Designing a nanobody against a DjlA N-terminal domain-containing protein

The surface we are looking at is mostly helical, with a loop rich in charged residues along one side. It belongs to our target, a co-chaperone DjlA N-terminal domain-containing protein, and the binder covering it is a nanobody.

Here is the target: MQLSATDALVHVMVMAAVSDKDVTDREMDRFAALISRWPVFENFDIGRLPEVASSCVETVNKAGLDALLDQIAQTLEPRLQETAYAIAVEIATVDLTLNQEELRMLEMIRDAFSIDRLTTAAIETSARIRHRRL

And here is the starting nanobody: QVQLVESGGGLVQAGGSLRLSCAASGRTYGAGWMGWFRQAPGKEREFVAVVIVSSNATDYAHSVKGRFTISRDNAKNTVYLQMNSLKPEDTAVYYCAVFNLRRRLRVDYYWGQGTQVTVSS

The predicted pose of the binder on its target:
Amino acid sequence: MQLSATDALVHVMVMAAVSDKDVTDREMDRFAALISRWPVFENFDIGRLPEVASSCVETVNKAGLDALLDQIAQTLEPRLQETAYAIAVEIATVDLTLNQEELRMLEMIRDAFSIDRLTTAAIETSARIRHRRL
Amino acid sequence: QVQLVESGGGLVQAGGSLRLSCAASGRTYGAGWMGWFRQAPGKEREFVAVVIVSSNATDYAHSVKGRFTISRDNAKNTVYLQMNSLKPEDTAVYYCAVFNLRRRLRVDYYWGQGTQVTVSS
């Protein structure tokens, strides 16, 4: 099955939420905000999220996480790989508290994509700054 | 787990209205959505409407935008689909669904038994 660029980005979003803790209300709100506001999702109906998430789980169960990441990397041109990483960071930094599983997932995504170090650092720094609490 | 019971289906003339209800019982988690799908005879199940539980954001299939409205009553753990300006092509079995995304790529996806909606010309 061919993966569209938009569906590939949704796969990254779903993977970023699979930390060792349950998805929180804040994380689901971030899902909705990304899908409704970010230009890459303008043609994606949120009602398709269960279908795409189930496809993501099925692919991981059948072929493994590395195979899914390779498929995503082949689908996304480099500029969209940057957007994918930004999506992953947005989900992972909802509370600015990253556990080891979230850090490992971000590292795996970085390793699967060809994104220069300055860009990934800028994405991470921006997320910290934008999500600060008083 | 979660059990879903739909009601409100029936026969209605074109241009008429119906309101579907879906009562959810059992344990639910706050990170997910509730929604409606439909399946006409000989066709694949298709998306109709969704509401995100935490934010109350909604979305609709293009074919029903402006005619259908999804809403939720948190106190009753119930989701509604108000269907106005019904057309014969809206004839289908309507299914309630609940989706929760869990940690470690765990997806909980529950379906009701369905309720028949028939729109006569």
């Amino acid at each position: 099955m061919q993966l569209s660029a938009t569906d590939a980005l949704v796969h990254v979003m779903v993977m970023a939420a699979v930390s060792d803790k349950d998805v929180t209300d804040r994380e689901m709100d971030r899902f909705a905000a990304l899908i409704s506001r970010w230009p890459v999702f303008e043609n994606f109906d949120i009602g398709r999220l269960p279908e795409v998430a189930s496809s993501c789980v099925e692919t991981v169960n059948k072929a493994g996480l590395d195979a899914l990441l390779d498929q995503i990397a082949q689908t996304l041109e480099p500029r969209l790989q940057e957007t994918a990483y930004a999506i992953a960071v947005e989900i992972a930094t909802v509370d600015l508290t990253l556990n080891q599983e979230e850090l490992r997932m971000l590292e795996m995504i970085r390793d699967a994509f060809s994104i220069d170090r300055l860009t990934t650092a800028a994405i991470e720094t921006s997320a910290r700054i934008r999500h600060r609490r008083l | 787990q979660v059990q879903l019971v739909e009601s409100g289906g029936g026969l209605v003339q074109a241009g008429g209205s119906l309101r579907l209800s879906c009562a959810a019982s059992g344990r639910t988690y706050g990170a997910g959505w509730m929604g409606w799908f439909r399946q006409a005879p000989g066709k694949e199940r298709e998306f109709v409407a969704v509401v995100i539980v935490s934010s109350n954001a909604t979305d609709y299939a293009h074919s029903v935008k402006g005619r259908f409205t999804i809403s939720r009553d948190n106190a009753k753990n119930t989701v509604y689909l108000q269907m106005n300006s019904l057309k014969p092509e809206d004839t289908a079995v309507y299914y309630c669904a609940v989706f929760n995304l869990r940690r470690r790529l765990r997806v909980d996806y529950y379906w009701g038994q369905g309720t028949q909606v028939t729109v006569s010309s």

We number residues sequentially along each chain, without an antibody numbering scheme. All the structures and binding outcomes here are computed estimates, and none has been measured.

At the outset, the binder's CDR3 reaches from the target loop around D22 across to V57, CDR2 lies by the target's D25, D29 and A32, and CDR1 touches its V23, M28 and P50. Each variant makes its substitutions in the running best, initially this starting design.

We begin with S54G in CDR2 and L105F and Y109F in CDR3, which together are predicted to benefit binding. The leucine at 105 rests on the target's V18, V57 and V60. Phenylalanine keeps those, extends to M15, S19 and L65, and hydrogen-bonds through its backbone to N61. G54 gives up a hydrogen bond to the target's D29, but neighboring S55 gains one, and F109 stays on the target's P50. Fuller packing at 105 is a plausible cause, though none of the substitutions is isolated. All three carry forward.

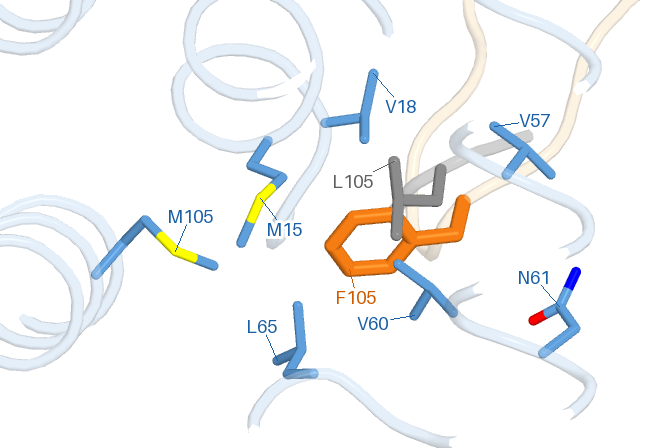
L105F, with the old side chain gray, the new one orange, and target residues including M15, V18, V57 and L65 blue. Here and below, any dashes link polar atoms that lie close in one sampled model; the text counts only contacts that most of the models share.

Next come G30A in CDR1, F99Y and F105Q, and the predicted effect is strongly unfavorable. No reliable complex emerges, so we have only the old contacts to go on. G30 hardly meets the target, while F99 lies on its P50 and A53 and F105 fills a hydrophobic patch. Adding polarity at both ring positions may be costly.

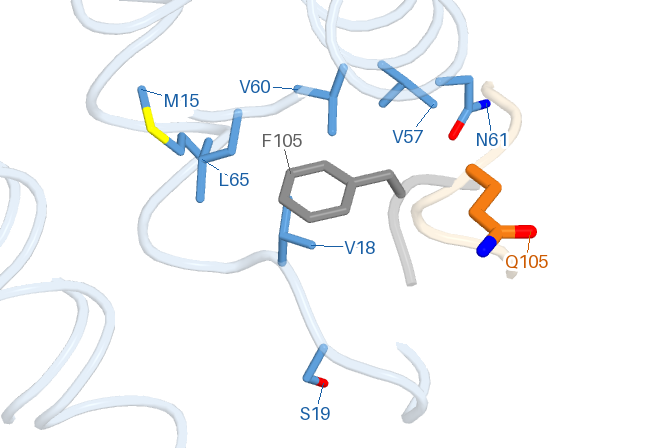
F105Q, with target residues including M15, V18, V57 and V60.

Relative to the running best, V53T with R104G makes a better binder in the model. Threonine is about the size of valine, but its hydroxyl turns a glancing contact into a hydrogen bond with the target's D25. Position 104 bonds backbone to backbone with the target's V18, which glycine does as well. Although the binder's R102 loses its salt bridge to D22, the pair comes out ahead and joins the running best.

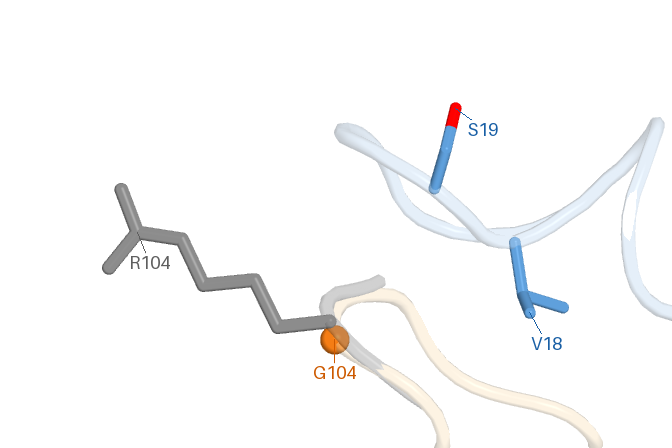
R104G beside the target's V18 and S19.

The variant with S55D, F105L and R106Q is expected to be a far weaker binder, and it has no dependable pose. S55 hydrogen-bonds to the target's D29, so an aspartate there would probably meet repulsion. R106 only grazes the target's V57. Leucine at 105 gives up the ring, but the starting design docks with that leucine, so it is unlikely to be the whole explanation.

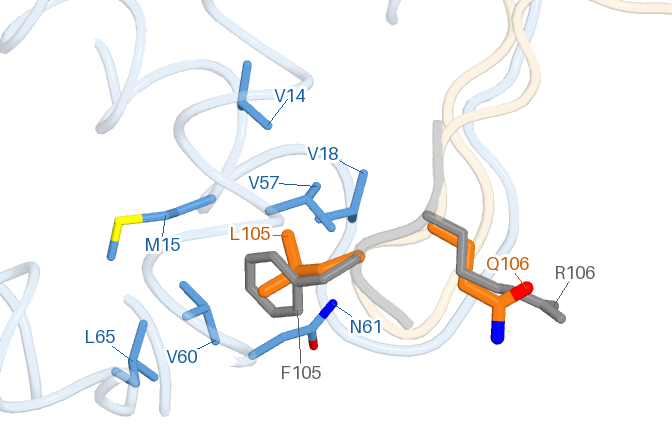
F105L and R106Q, with target residues including V18, V57 and V60.

With G54N and F105Y, we get a predicted step back. N54 gains a hydrogen bond to the target's D25, while Y105 keeps much of the old packing but loses the target's S19 and L65. Its hydroxyl may be unwelcome in these oily surroundings, or position 54 may be better left as glycine.

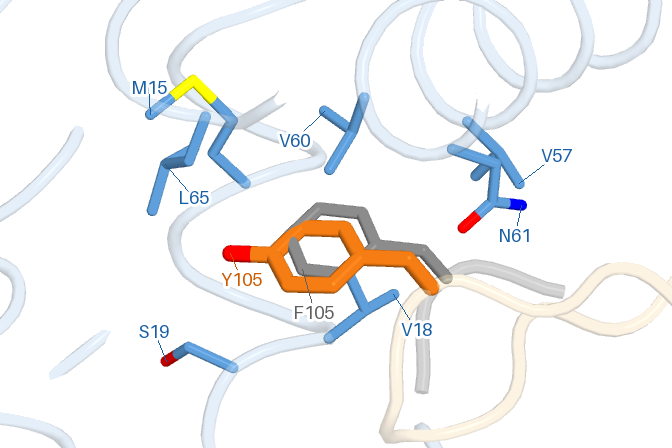
F105Y among the target's M15, V18, V57, V60 and L65.

Applied to this binder, I52F with N100R is predicted to help. Isoleucine 52, in CDR2, touches the target's M28 and A32. Phenylalanine spans these and I46, which the binder's V50 now contacts too. Position 100 has no lasting contact either before or after, so the wider hydrophobic coverage is the likelier explanation. Both substitutions enter the running best.

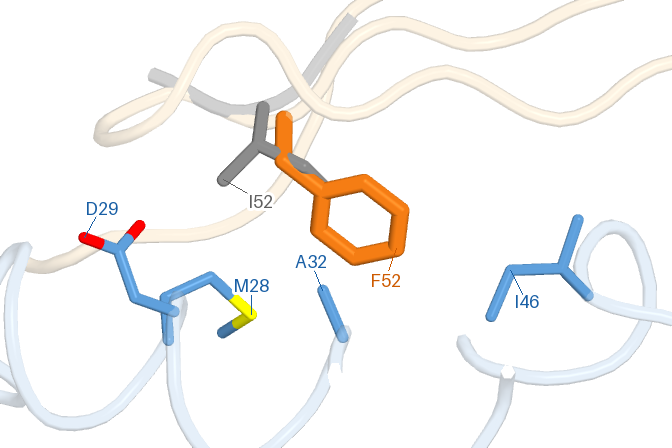
I52F, with the target's M28, D29, A32 and I46.

For F99S with L101F, the computed effect is strongly unfavorable, and the binder cannot be placed with confidence. In the running best, F99 covers the target's L49, P50 and A53, and L101 nestles among its V18, V23, M28 and F31. Serine would leave the first patch bare, and phenylalanine may crowd the second.

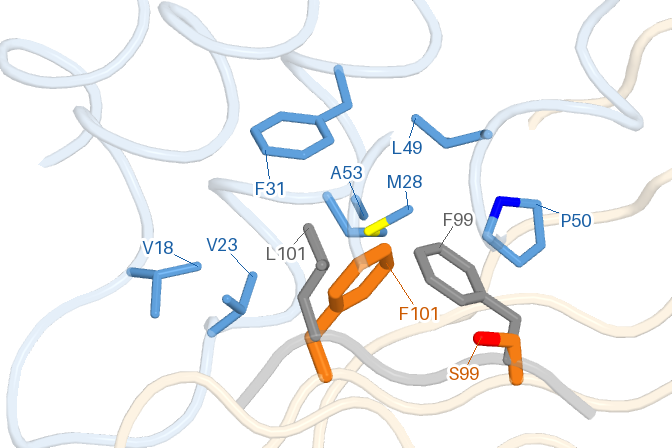
L101F and F99S, with target residues including V23, F31, L49 and P50.

G54K with F105Q makes a poorer predicted binder than the running best. K54 leans on the target's D25 without forming a salt bridge. Q105 keeps the target's V18, V57 and V60 but loses M15, S19, L65 and the bond to N61, and the binder's G104 loses its backbone bond to V18. Notice that a pose survives here, so glutamine alone probably does not explain why the earlier F105Q variant lacked one.

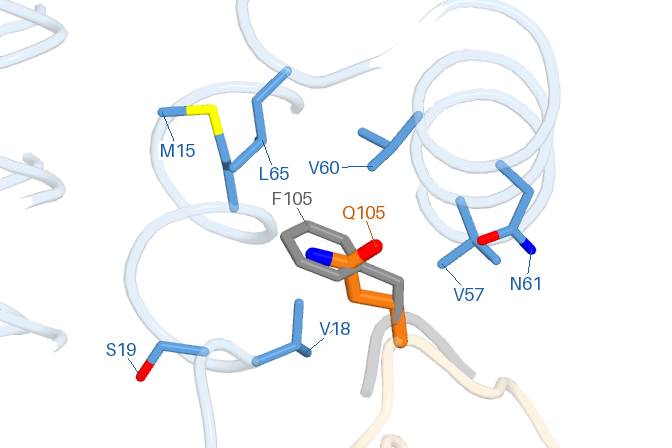
F105Q, with the target's M15, V18, V57, N61 and L65.

Set against the running best, the G54S and R103K variant is modelled as a weaker binder. Serine restores its hydrogen bond to the target's D29. Lysine still lies along the target's K21 and D22, but the backbone hydrogen bond to D22 disappears. Keeping the charge and adding a bond elsewhere is apparently not enough.

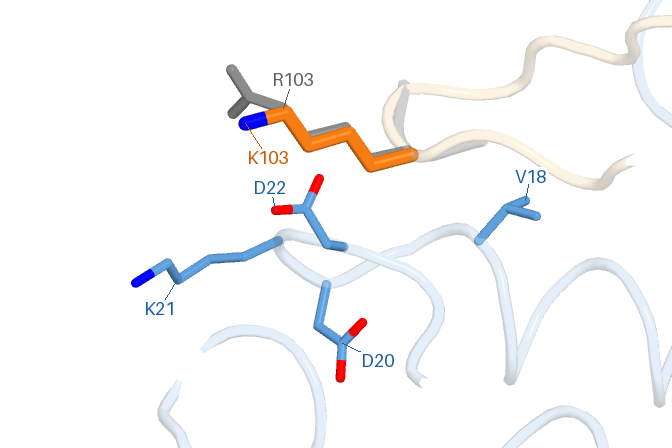
R103K beside the target's D20, K21 and D22.

The combination of V50L, F99K and F105V is a predicted regression, and the pose shifts. K99 leaves the target's L49 and A53 and forms a salt bridge with E51. V105 moves to the target's S54, V57 and E58, and L50 only brushes I46 and G47. The new charge pair does not seem to repay the lost hydrophobic packing.

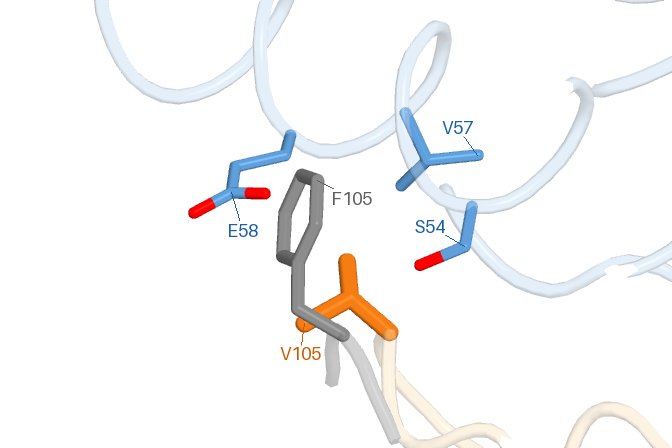
F105V, with the old binder laid onto the new pose, near the target's S54, V57 and E58.

Now take G30L, F99L and L101G, which are predicted to harm binding. L30 finds no stable partner, and L99 holds the target's L49 and P50 but loses A53. G101 bonds to the backbone of the target's V23, yet has no side chain to fill the space leucine leaves. The binder's R102 regains its salt bridge to D22, but the lost packing presumably matters more.

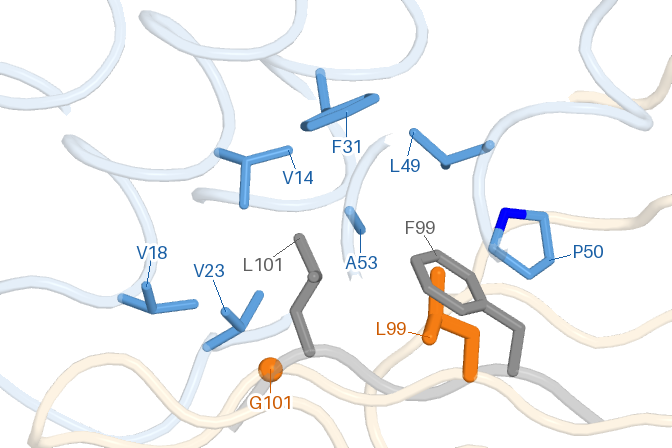
L101G and F99L, with target residues including V18, V23, F31 and P50.

For L101A with F109L, the expected effect is heavily unfavorable. A101 touches only the target's V23, losing V18, M28 and F31, while L109 remains on P50. This again suggests that 101 needs leucine's bulk, although the contacts do not explain why the penalty exceeds that of the glycine variant.

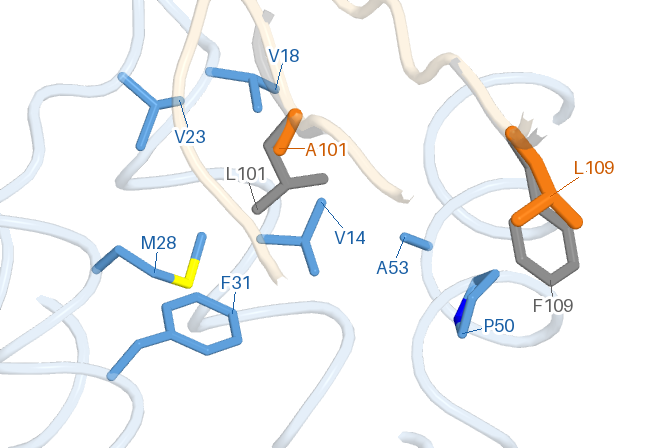
L101A and F109L, with target residues including V18, V23, M28, F31 and P50.

F52W with V107T gives a roughly equivalent binder by prediction. Tryptophan keeps the phenylalanine's contacts and adds the target's F31, I35 and L49. In CDR3, T107 sits on the target's A53 and V57 just as valine does. The extra reach brings no net gain, and the running best stays.

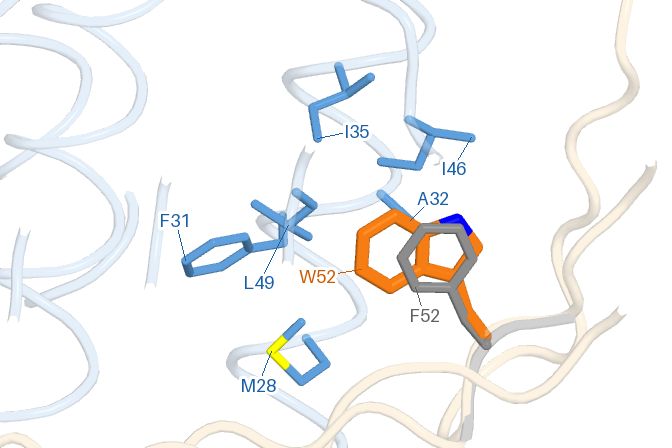
F52W among the target's M28, F31, A32, I35, I46 and L49.

The W33I and F105W variant is computed to bind about as strongly as the running best. In CDR1, I33 exchanges the target's P50 for M28 and L49. W105 preserves nearly all the phenylalanine's contacts, including L65, which suggests that this patch accepts another large aromatic. Neither substitution is kept.

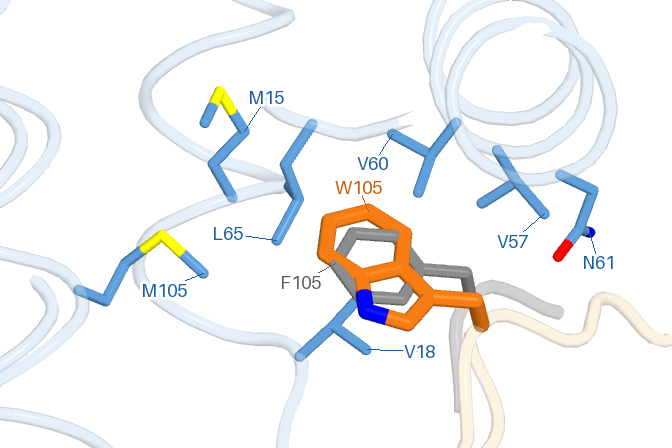
F105W, with target residues including M15, V18, V57, V60 and L65.

With G32L and F109Y, the prediction is a large step back. L32, in CDR1, pushes in against the target's M28, F31 and L49, while the binder's A31 loses V23 and its F52 loses M28. Y109 still meets the target's P50, as in the starting design. We can infer that a side chain at 32 disturbs its neighbors' packing.

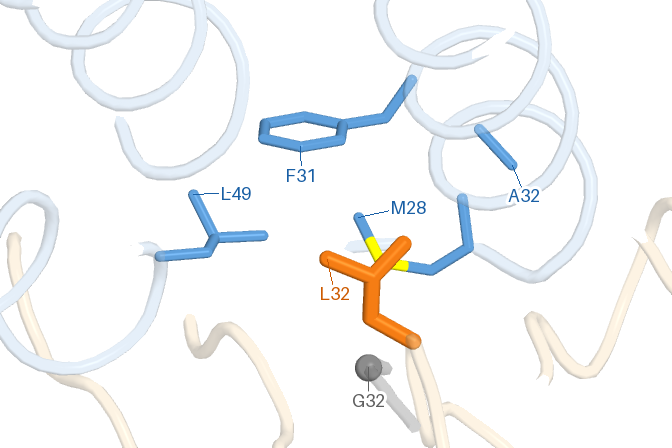
G32L, with the target's M28, F31, A32 and L49.

Together, G32F, F99Y and F105K are predicted to be highly detrimental, and no credible pose is found. Position 32 again receives bulk where glycine just skims the target's M28. Position 99 gains a hydroxyl near the target's L49 and P50, and 105 brings a charge to the patch around V18 and V60. Any of these could contribute.

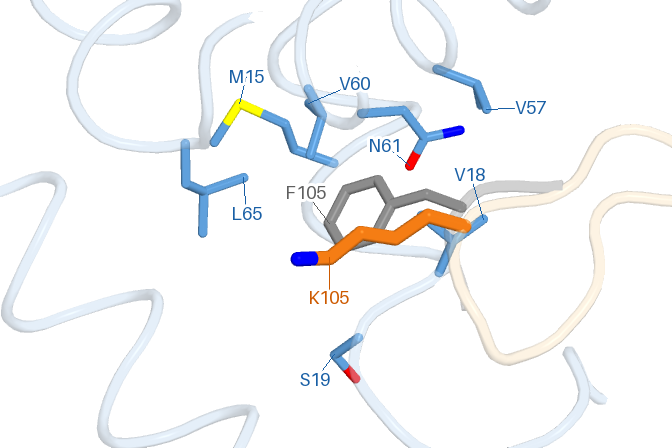
F105K, with target residues including M15, V18, V57 and V60.

For T53I with S55T, the modelled effect is sharply unfavorable. Isoleucine cannot make threonine's hydrogen bond to the target's D25, and loses steady contact. T55 keeps a hydroxyl but merely rests against the target's D29, without serine's side-chain and backbone bonds. These acidic residues appear to need precisely placed donors.

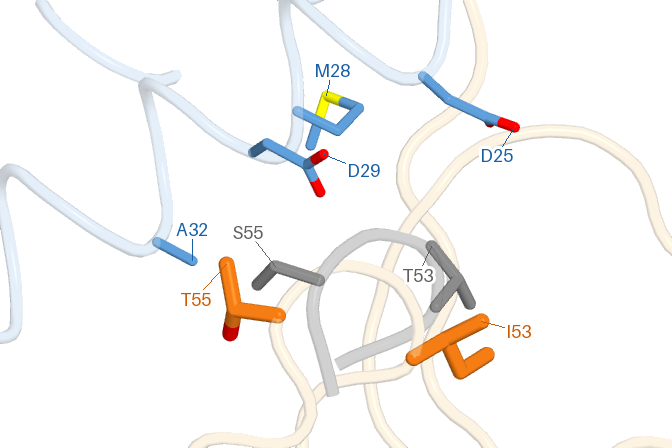
S55T and T53I, with the target's D25, M28, D29 and A32.

Relative to the running best, A31Y with F52W makes a poorer predicted binder. A31 tucks against the target's V23 and M28, whereas tyrosine only grazes D25. W52 again packs broadly, but the binder's T53 and S55 lose hydrogen bonds to D25 and D29. Since W52 appeared in a neutral variant earlier, the tyrosine is the likelier cause.

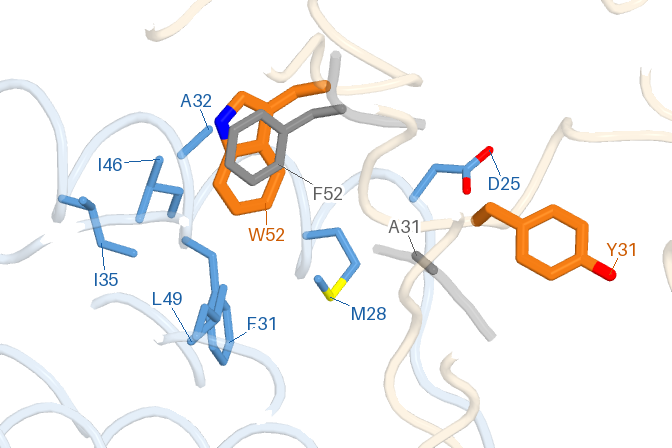
F52W and A31Y, with target residues including D25, M28, F31 and I46.

So the best design overall carries I52F, V53T, S54G, N100R, R104G, L105F and Y109F. It has a confidently modelled interface and is predicted to bind far better than the starting nanobody.

Its sequence is: QVQLVESGGGLVQAGGSLRLSCAASGRTYGAGWMGWFRQAPGKEREFVAVVFTGSNATDYAHSVKGRFTISRDNAKNTVYLQMNSLKPEDTAVYYCAVFRLRRGFRVDFYWGQGTQVTVSS

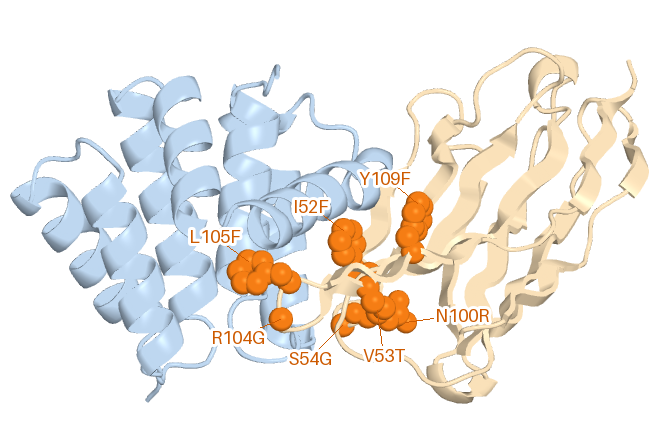
The whole final complex, with the target pale blue, the binder pale orange, and side chains that differ from the start as orange spheres.

What does this target want from a binder? Remembering that the substitutions all came in groups, the predictions favor well-fitted hydrophobic side chains: phenylalanine or perhaps tryptophan at 105 against the target's M15, V18, V60 and L65, leucine at 101 among its V18, V23, M28 and F31, phenylalanine at 99 over its L49, P50 and A53, and an aromatic at 52 across its M28, A32 and I46. For the target's acidic D25 and D29, they favor small hydroxyl donors, T53 and S55, with glycine between them, and they favor retaining R103 beside its D22.

The predictions argue against bulk at the binder's 31 and 32, polar or charged replacements at 99 and 105, resizing 101, and an acid at 55. On this surface, a new hydrogen bond or salt bridge is not expected to make up for lost hydrophobic packing.